# Nanobody variants against a DUF309 domain-containing protein

The target is a DUF309 domain-containing protein from the Cyanobacteriota/Melainabacteria group.

Target sequence: MTATLPSNLQDDFLKGIHEFNAREFFECHETLEHVWQEYRQDDRELIQGIIQISVGYYHLLRKNSVGALKLLKRGLWRVEKFAPIYFDLDLSPFIANVSEDVRTTELIEHPPASELRIPRIGFISPSPHC

Starting nanobody, numbered sequentially along the chain: QVQLVESGGGLVQPGGSLRLSCAASGFTGPPDWAYWVRQAPGKGPEWLSHMIPSIGLIKYTDSVKGRFTISRDNAKNTLYLQMNSLKPDDTAVYYCVAGQVSLGYVSYWGQGTQVTVSS

Modelled complex:
Amino acid sequence: MTATLPSNLQDDFLKGIHEFNAREFFECHETLEHVWQEYRQDDRELIQGIIQISVGYYHLLRKNSVGALKLLKRGLWRVEKFAPIYFDLDLSPFIANVSEDVRTTELIEHPPASELRIPRIGFISPSPHC
Amino acid sequence: QVQLVESGGGLVQPGGSLRLSCAASGFTGPPDWAYWVRQAPGKGPEWLSHMIPSIGLIKYTDSVKGRFTISRDNAKNTLYLQMNSLKPDDTAVYYCVAGQVSLGYVSYWGQGTQVTVSS
Repeated sequence: MTATLPSNLQDDFLKGIHEFNAREFFECHETLEHVWQEYRQDDRELIQGIIQISVGYYHLLRKNSVGALKLLKRGLWRVEKFAPIYFDLDLSPFIANVSEDVRTTELIEHPPASELRIPRIGFISPSPHC
Repeated sequence: QVQLVESGGGLVQPGGSLRLSCAASGFTGPPDWAYWVRQAPGKGPEWLSHMIPSIGLIKYTDSVKGRFTISRDNAKNTLYLQMNSLKPDDTAVYYCVAGQVSLGYVSYWGQGTQVTVSS
């Protein structure tokens, strides 16, 4: 059971998640920042965390690993507060895979994209048993 | 092939206990995240308990906190849900859900095991 965004922000939120999953990280950041600015409840911290992770991957793929690592870690710290499910997102695979990319980046300065998980953010779907 | 198989369900009286097991196969090691989910007739799924061992995360929904305990046995590649002080409202099909970083970003579901709490 999770909170739901107001209907006027749901389309933009969905767009931001799809941009993340298409690895359009700069666009994801712009889209979700708009949602975050308009949505003033305390649980907007989750949106901020996703934005930070998106910007982190943007920098990581551009070989700015120091800035990327800082943003990925900060974003994870925010997102994990909302695990396992919030805003209909299944956050646990996301958290675990981003955490692995943080560890990879700590061990391999400037890891190539092939060494990174760069997970998609999944929405919780109905049980395959419904 | 990844496969999760729940067992340990059954009929139990109110106040009783059950221990559900979830045997995982096709994983290359212990799950990196795991949940227990239940679905009562005519209701949507309810996420009960969750773990991400690498960050020390274990959480419970309020309705089961203090009564249910999620755990794992890495040697047997098995997840558990210890359920104490069972109530009629706990009657549902219980599913384990889990995944591994090495297998990607998707969660796999078991087939479910029925728990019935009735006098």

Nothing here is measured: every structure and every effect on binding is a computed prediction.

## Lys59 to Ile

What would you expect the binder's Lys59 to Ile replacement to do to binding?

Prediction: Probably nothing, and the parent stays. In CDR2, lysine hydrogen-bonds to the backbone of target Lys81 and Ala83. Isoleucine instead rests against Ala83, apparently an even trade.

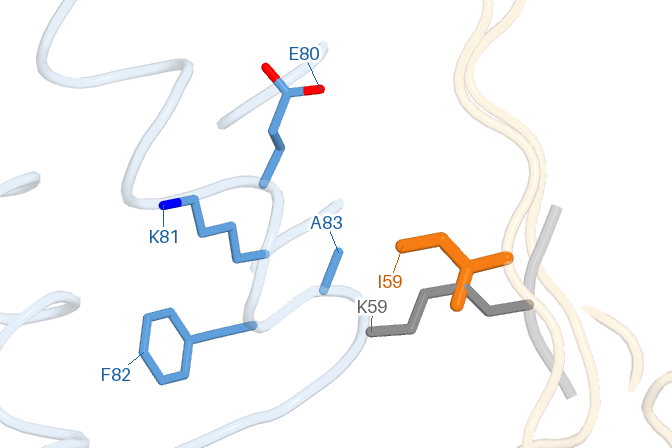
Lys59 to Ile near target Lys81 and Ala83, with the old side chain gray, the new one orange and target residues blue. These views use one predicted model apiece and draw its polar contacts as dashes; only those that persist from model to model count as bonds in the text.

## Trp33 to Thr, Tyr35 to Glu

Suppose someone swaps in Trp33 to Thr and Tyr35 to Glu in CDR1. Is that an upgrade?

Prediction: No, a downgrade, and the variant cannot be placed reliably. The parent's Trp33 covers target Ser92, Pro93 and Ala96, while Tyr35 hydrogen-bonds to target Asp90. Lost bulk or repulsion between glutamate and Asp90 could be responsible.

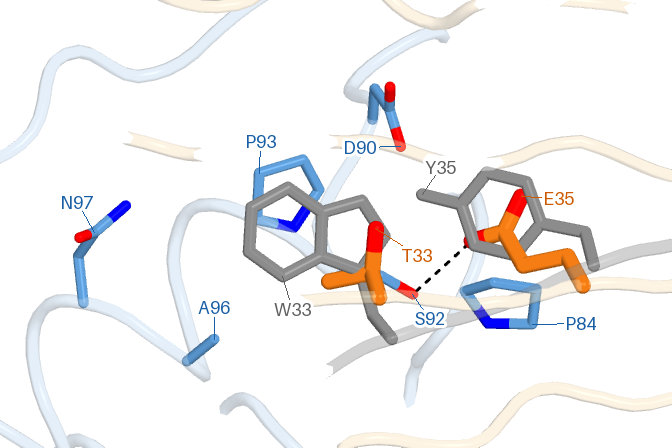
Trp33 to Thr and Tyr35 to Glu near target Asp90, Ser92, Pro93 and Ala96.

## Ser102 to Glu

Is Ser102 to Glu beneficial, detrimental or neutral?

Prediction: Neutral, so the parent stays. Either CDR3 side chain only grazes target Arg117, and the opposite charges form no salt bridge.

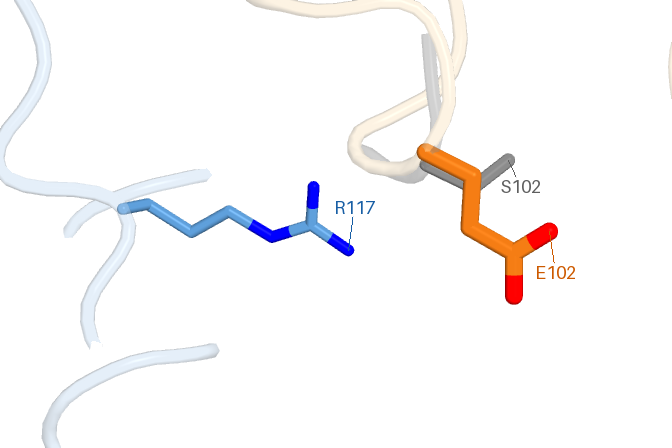
Ser102 to Glu beside target Arg117.

## Ile52 to Val, Ser102 to Arg

True or false: Ile52 to Val with Ser102 to Arg strengthens binding.

Prediction: False; binding is essentially unchanged, and neither is kept. In CDR2, valine retains isoleucine's contact with target Ile95 and trades Ser92 for Ala96. Arg102 finds no lasting partner. Elsewhere, binder Tyr105 gains contact with target Asn97 but loses its hydrogen bond to Arg120.

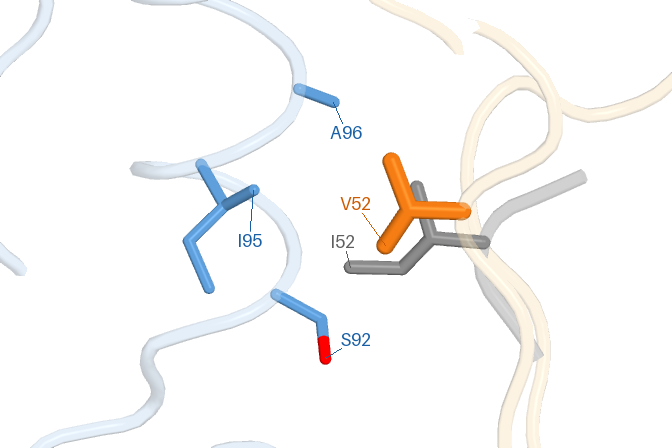
Ile52 to Val near target Ser92, Ile95 and Ala96.

## Tyr105 to Gln

What should Tyr105 to Gln in CDR3 do to binding strength?

Prediction: Probably strengthen it greatly, and this variant becomes the parent. Tyrosine already touches and hydrogen-bonds to target Arg120. Glutamine bonds to that residue's backbone and also lies against Pro119. A slim, flexible amide seems to suit this loop, even though binder Ser107 loses its bond to target Asp90.

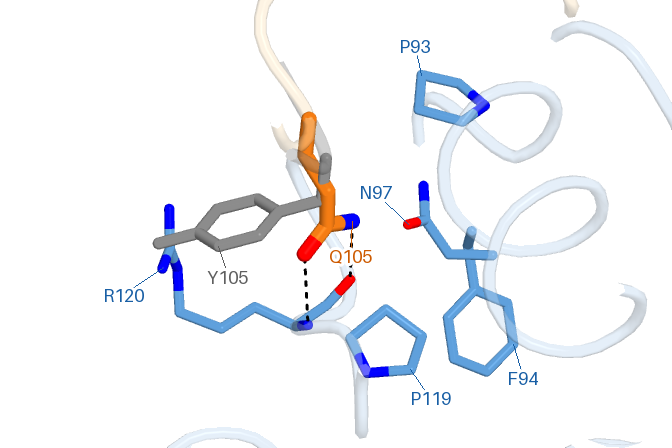
Tyr105 to Gln beside target Pro119 and Arg120.

## Trp33 to Met

Would swapping in Trp33 to Met be an upgrade?

Prediction: No, a large downgrade, with no dependable binding position. Methionine is hydrophobic too, but presumably cannot replace the broad ring lying across target Ser92, Pro93 and Ala96.

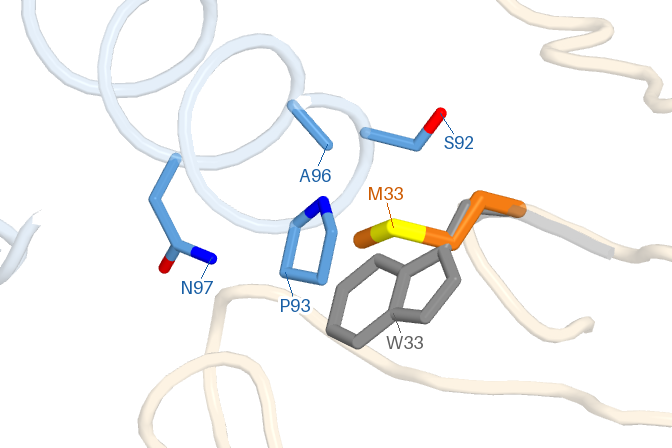
Trp33 to Met, laid onto the parent's pose, near target Ser92, Pro93 and Ala96.

## Thr28 to Ser, Gln105 to Tyr

Which label fits Thr28 to Ser with Gln105 to Tyr: beneficial, detrimental or neutral?

Prediction: Strongly detrimental. CDR1 position 28 makes no lasting contact either way. Tyrosine gives up target Pro119 and the bond to Arg120's backbone, reversing the earlier gain, which probably explains the drop.

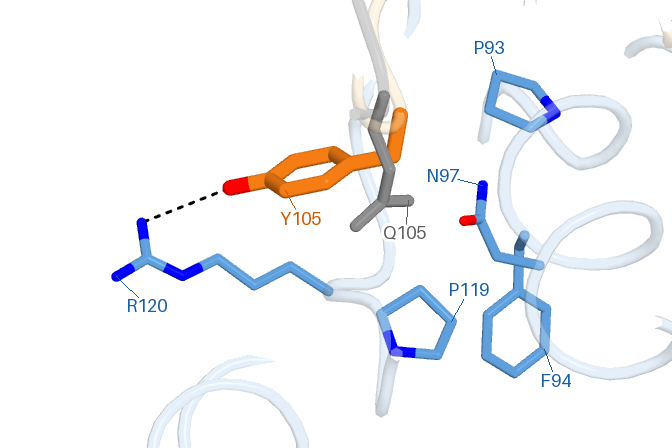
Gln105 to Tyr near target Pro119 and Arg120.

## Trp33 to Arg, Val101 to Ala

True or false: Trp33 to Arg with Val101 to Ala improves binding.

Prediction: False; binding gets much weaker, and the variant's placement is uncertain. In the parent's CDR3, Val101 touches target Ala96, Asn97, Glu100 and Arg117. Shrinking it while replacing the tryptophan ring with a charged chain plausibly strips cover from the target's helix.

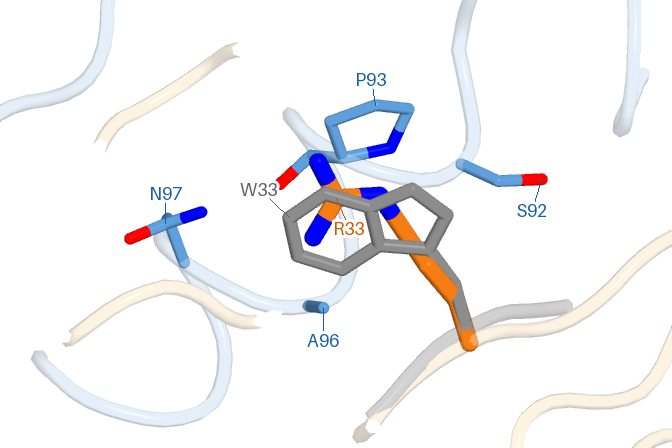
Trp33 to Arg, laid onto the parent's pose, near target Ser92, Pro93 and Ala96.

## His50 to Trp, Lys59 to Tyr

How would you expect His50 to Trp and Lys59 to Tyr to affect binding?

Prediction: They probably weaken it. Both new CDR2 rings touch target Pro84, but histidine's hydrogen bond to Ser92 and lysine's to the Lys81 and Ala83 backbone disappear. Extra bulk seems poor compensation for those polar links.

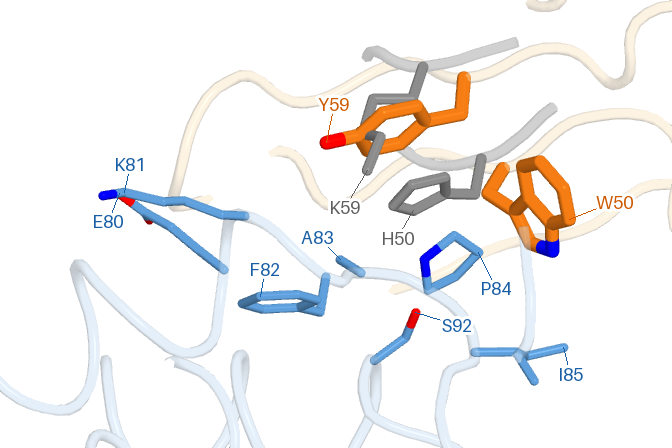
His50 to Trp and Lys59 to Tyr near target Lys81, Ala83, Pro84 and Ser92.

## Ser54 to Ala, Leu57 to Tyr

Suppose CDR2 receives Ser54 to Ala and Leu57 to Tyr. Is that an upgrade?

Prediction: No, a large downgrade. Before and after, position 54 only brushes target Arg103 and position 57 only skims Glu80 and a nearby residue. These faint contacts do not explain the loss.

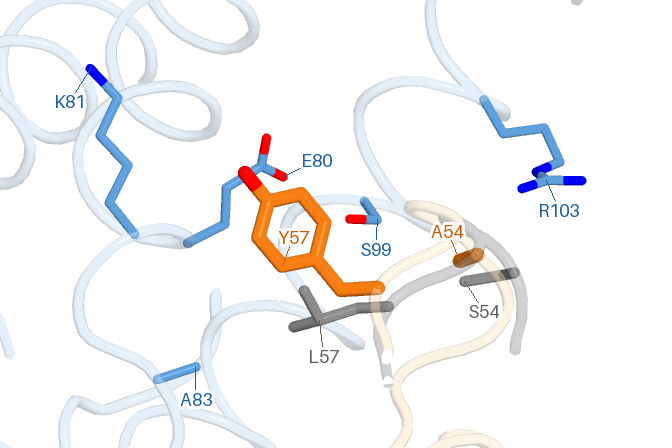
Ser54 to Ala and Leu57 to Tyr near target Glu80, Lys81 and Arg103.

## Ser54 to Leu, Val101 to Thr

Is Ser54 to Leu with Val101 to Thr beneficial, detrimental or neutral?

Prediction: Beneficial, and both enter the parent. Leucine reaches target Ser99, which serine does not. Threonine, shaped like valine, retains the Ala96 and Asn97 contacts and the backbone bond to Arg117, while adding a hydrogen bond to Glu100. Either replacement could supply the gain.

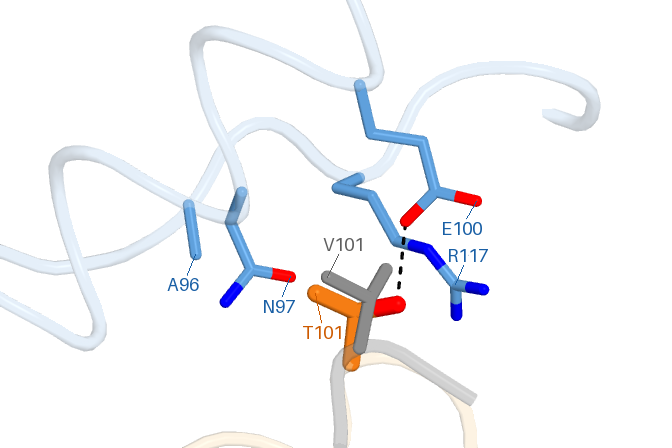
Val101 to Thr near target Ala96, Asn97, Glu100 and Arg117.

## Ile52 to Thr

True or false: Ile52 to Thr strengthens binding.

Prediction: False; binding gets much weaker. Isoleucine sits against target Ser92, Ile95 and Ala96, whereas the smaller, polar threonine hardly reaches Ser92. Binder His50, Leu54 and Thr101 also lose interactions, suggesting that this parent needs the isoleucine to stay seated.

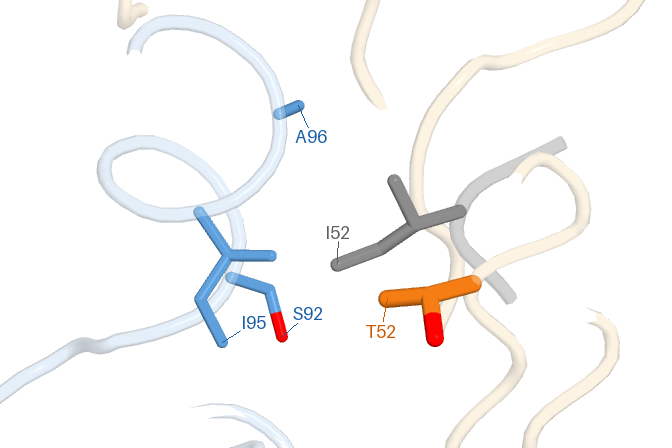
Ile52 to Thr near target Ser92, Ile95 and Ala96.

## Tyr35 to Arg, Ile52 to Thr

What would you expect from Tyr35 to Arg together with Ile52 to Thr?

Prediction: Probably stronger binding, and both carry forward. Arginine replaces tyrosine's hydrogen bond to target Asp90 with a salt bridge and also bonds to Ser92. Thr52 now reaches target Ile95 and Ala96, although Thr101 loses its bond to Glu100. Only Arg35 separates this variant from the previous one, so its charge pairing likely drives the gain and accommodates the threonine.

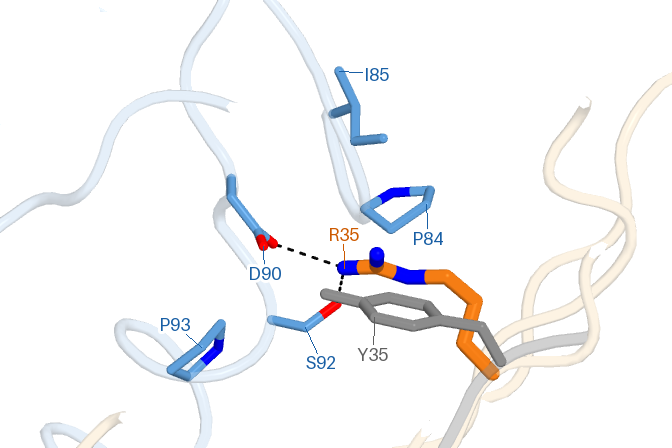
Tyr35 to Arg near target Asp90 and Ser92.

## Arg35 to Tyr, Gln105 to Tyr

Would swapping in Arg35 to Tyr and Gln105 to Tyr be an upgrade?

Prediction: No, a large downgrade. The salt bridge to target Asp90 reverts to a hydrogen bond, and position 105 shifts its backbone partner from target Arg120 to Arg117. Binder Thr52 also loses Ile95 and Ala96. Both reversals may contribute.

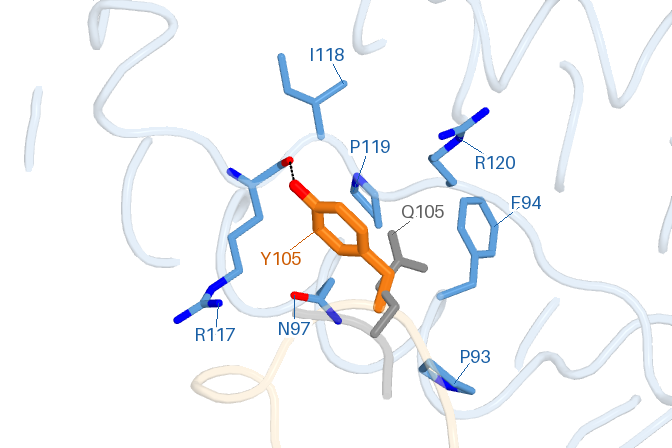
Gln105 to Tyr near target Asn97, Arg117, Pro119 and Arg120.

## Arg35 to Phe, Thr101 to Glu

Choose a label for Arg35 to Phe with Thr101 to Glu: beneficial, detrimental or neutral.

Prediction: Strongly detrimental, and the model finds no trustworthy arrangement. Phenylalanine cannot pair with target Asp90, and glutamate would bring negative charge near target Glu100. Either could be the cause.

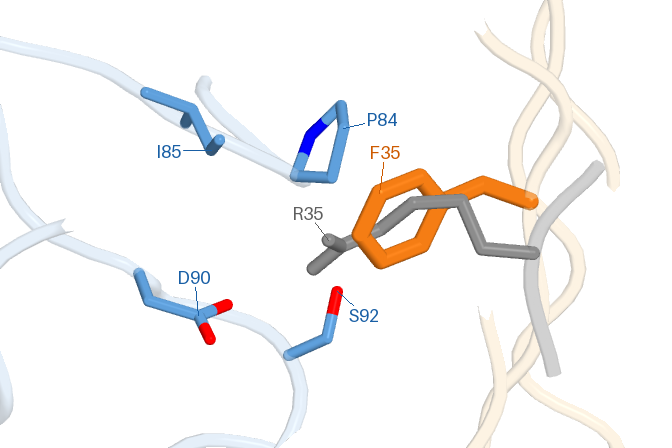
Arg35 to Phe near target Asp90 and Ser92.

## Arg35 to Asn, Leu57 to His

True or false: Arg35 to Asn with Leu57 to His improves binding.

Prediction: False; binding gets weaker. Short, neutral asparagine keeps the bond to target Ser92 but loses the Asp90 salt bridge. Histidine retains leucine's contact with target Glu80 but not Ile95. Both losses may matter.

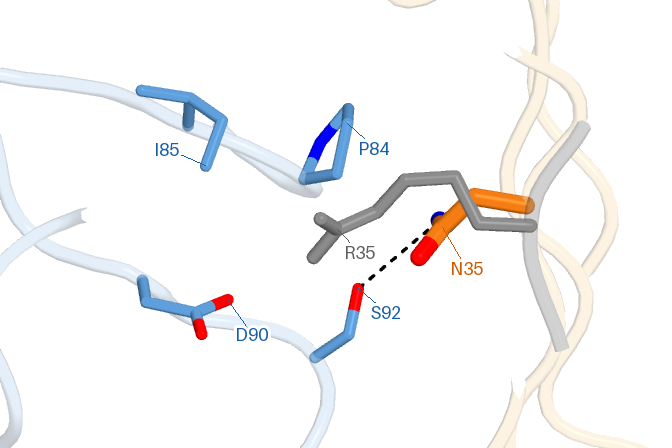
Arg35 to Asn near target Asp90 and Ser92.

## Trp33 to Phe, Ser102 to Thr

What should Trp33 to Phe and Ser102 to Thr do to binding?

Prediction: Probably weaken it greatly. Phenylalanine still meets target Ser92, Pro93 and Ala96, position 102 still just grazes Arg117, and binder Leu57 loses target Ile95. The contacts hardly explain so large a drop, though the tolerance of position 102 elsewhere casts suspicion on the smaller ring.

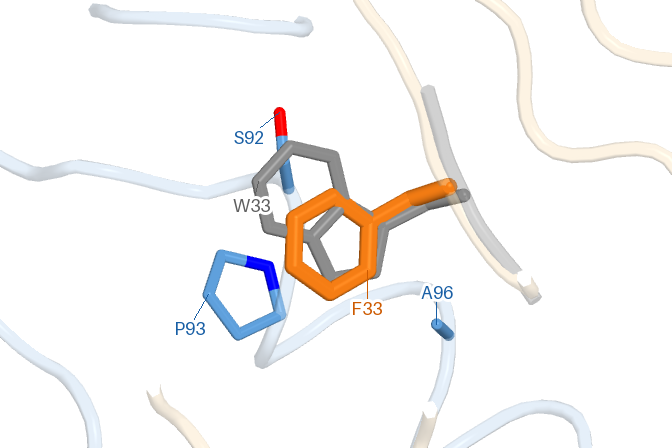
Trp33 to Phe near target Ser92, Pro93 and Ala96.

## What this target wants from a binder

The best design carries Tyr35 to Arg, Ile52 to Thr, Ser54 to Leu, Val101 to Thr and Tyr105 to Gln. It is predicted to bind far better than the start, with a confidently modelled interface.

Final sequence: QVQLVESGGGLVQPGGSLRLSCAASGFTGPPDWARWVRQAPGKGPEWLSHMTPLIGLIKYTDSVKGRFTISRDNAKNTLYLQMNSLKPDDTAVYYCVAGQTSLGQVSYWGQGTQVTVSS

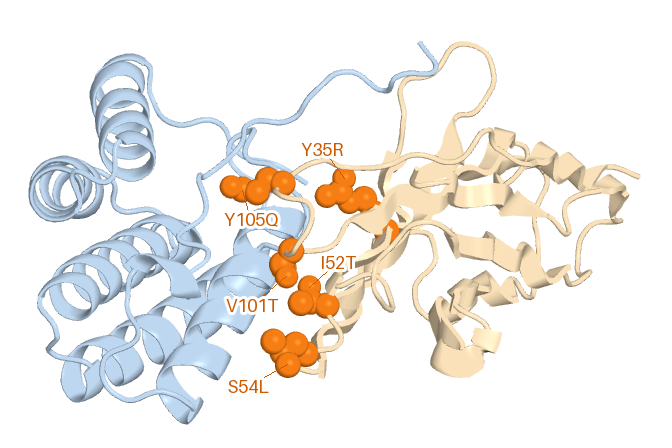
The final complex, with the target pale blue, the binder pale orange and side chains that differ from the start as orange spheres.

The predictions favor a broad tryptophan at binder position 33 over target Ser92, Pro93 and Ala96, a positive arginine at 35 facing Asp90, and a slender glutamine at 105 bonding to Arg120's backbone. They also favor leucine at 54 paired with compact threonine at 101, both against the target's helix. Binder His50 and Lys59 add hydrogen bonds, Leu57 meets target Glu80 and Ile95, and framework Trp109 lies against target Ser127 to His129.

Every variant lacking Trp33 or Leu57 is predicted to bind more weakly, although Leu57 is never replaced alone. The predictions also argue against tyrosine at 105, giving up the charge at 35, large rings at both 50 and 59, and threonine at 52 without Arg35. Charge at position 102 appears to offer nothing.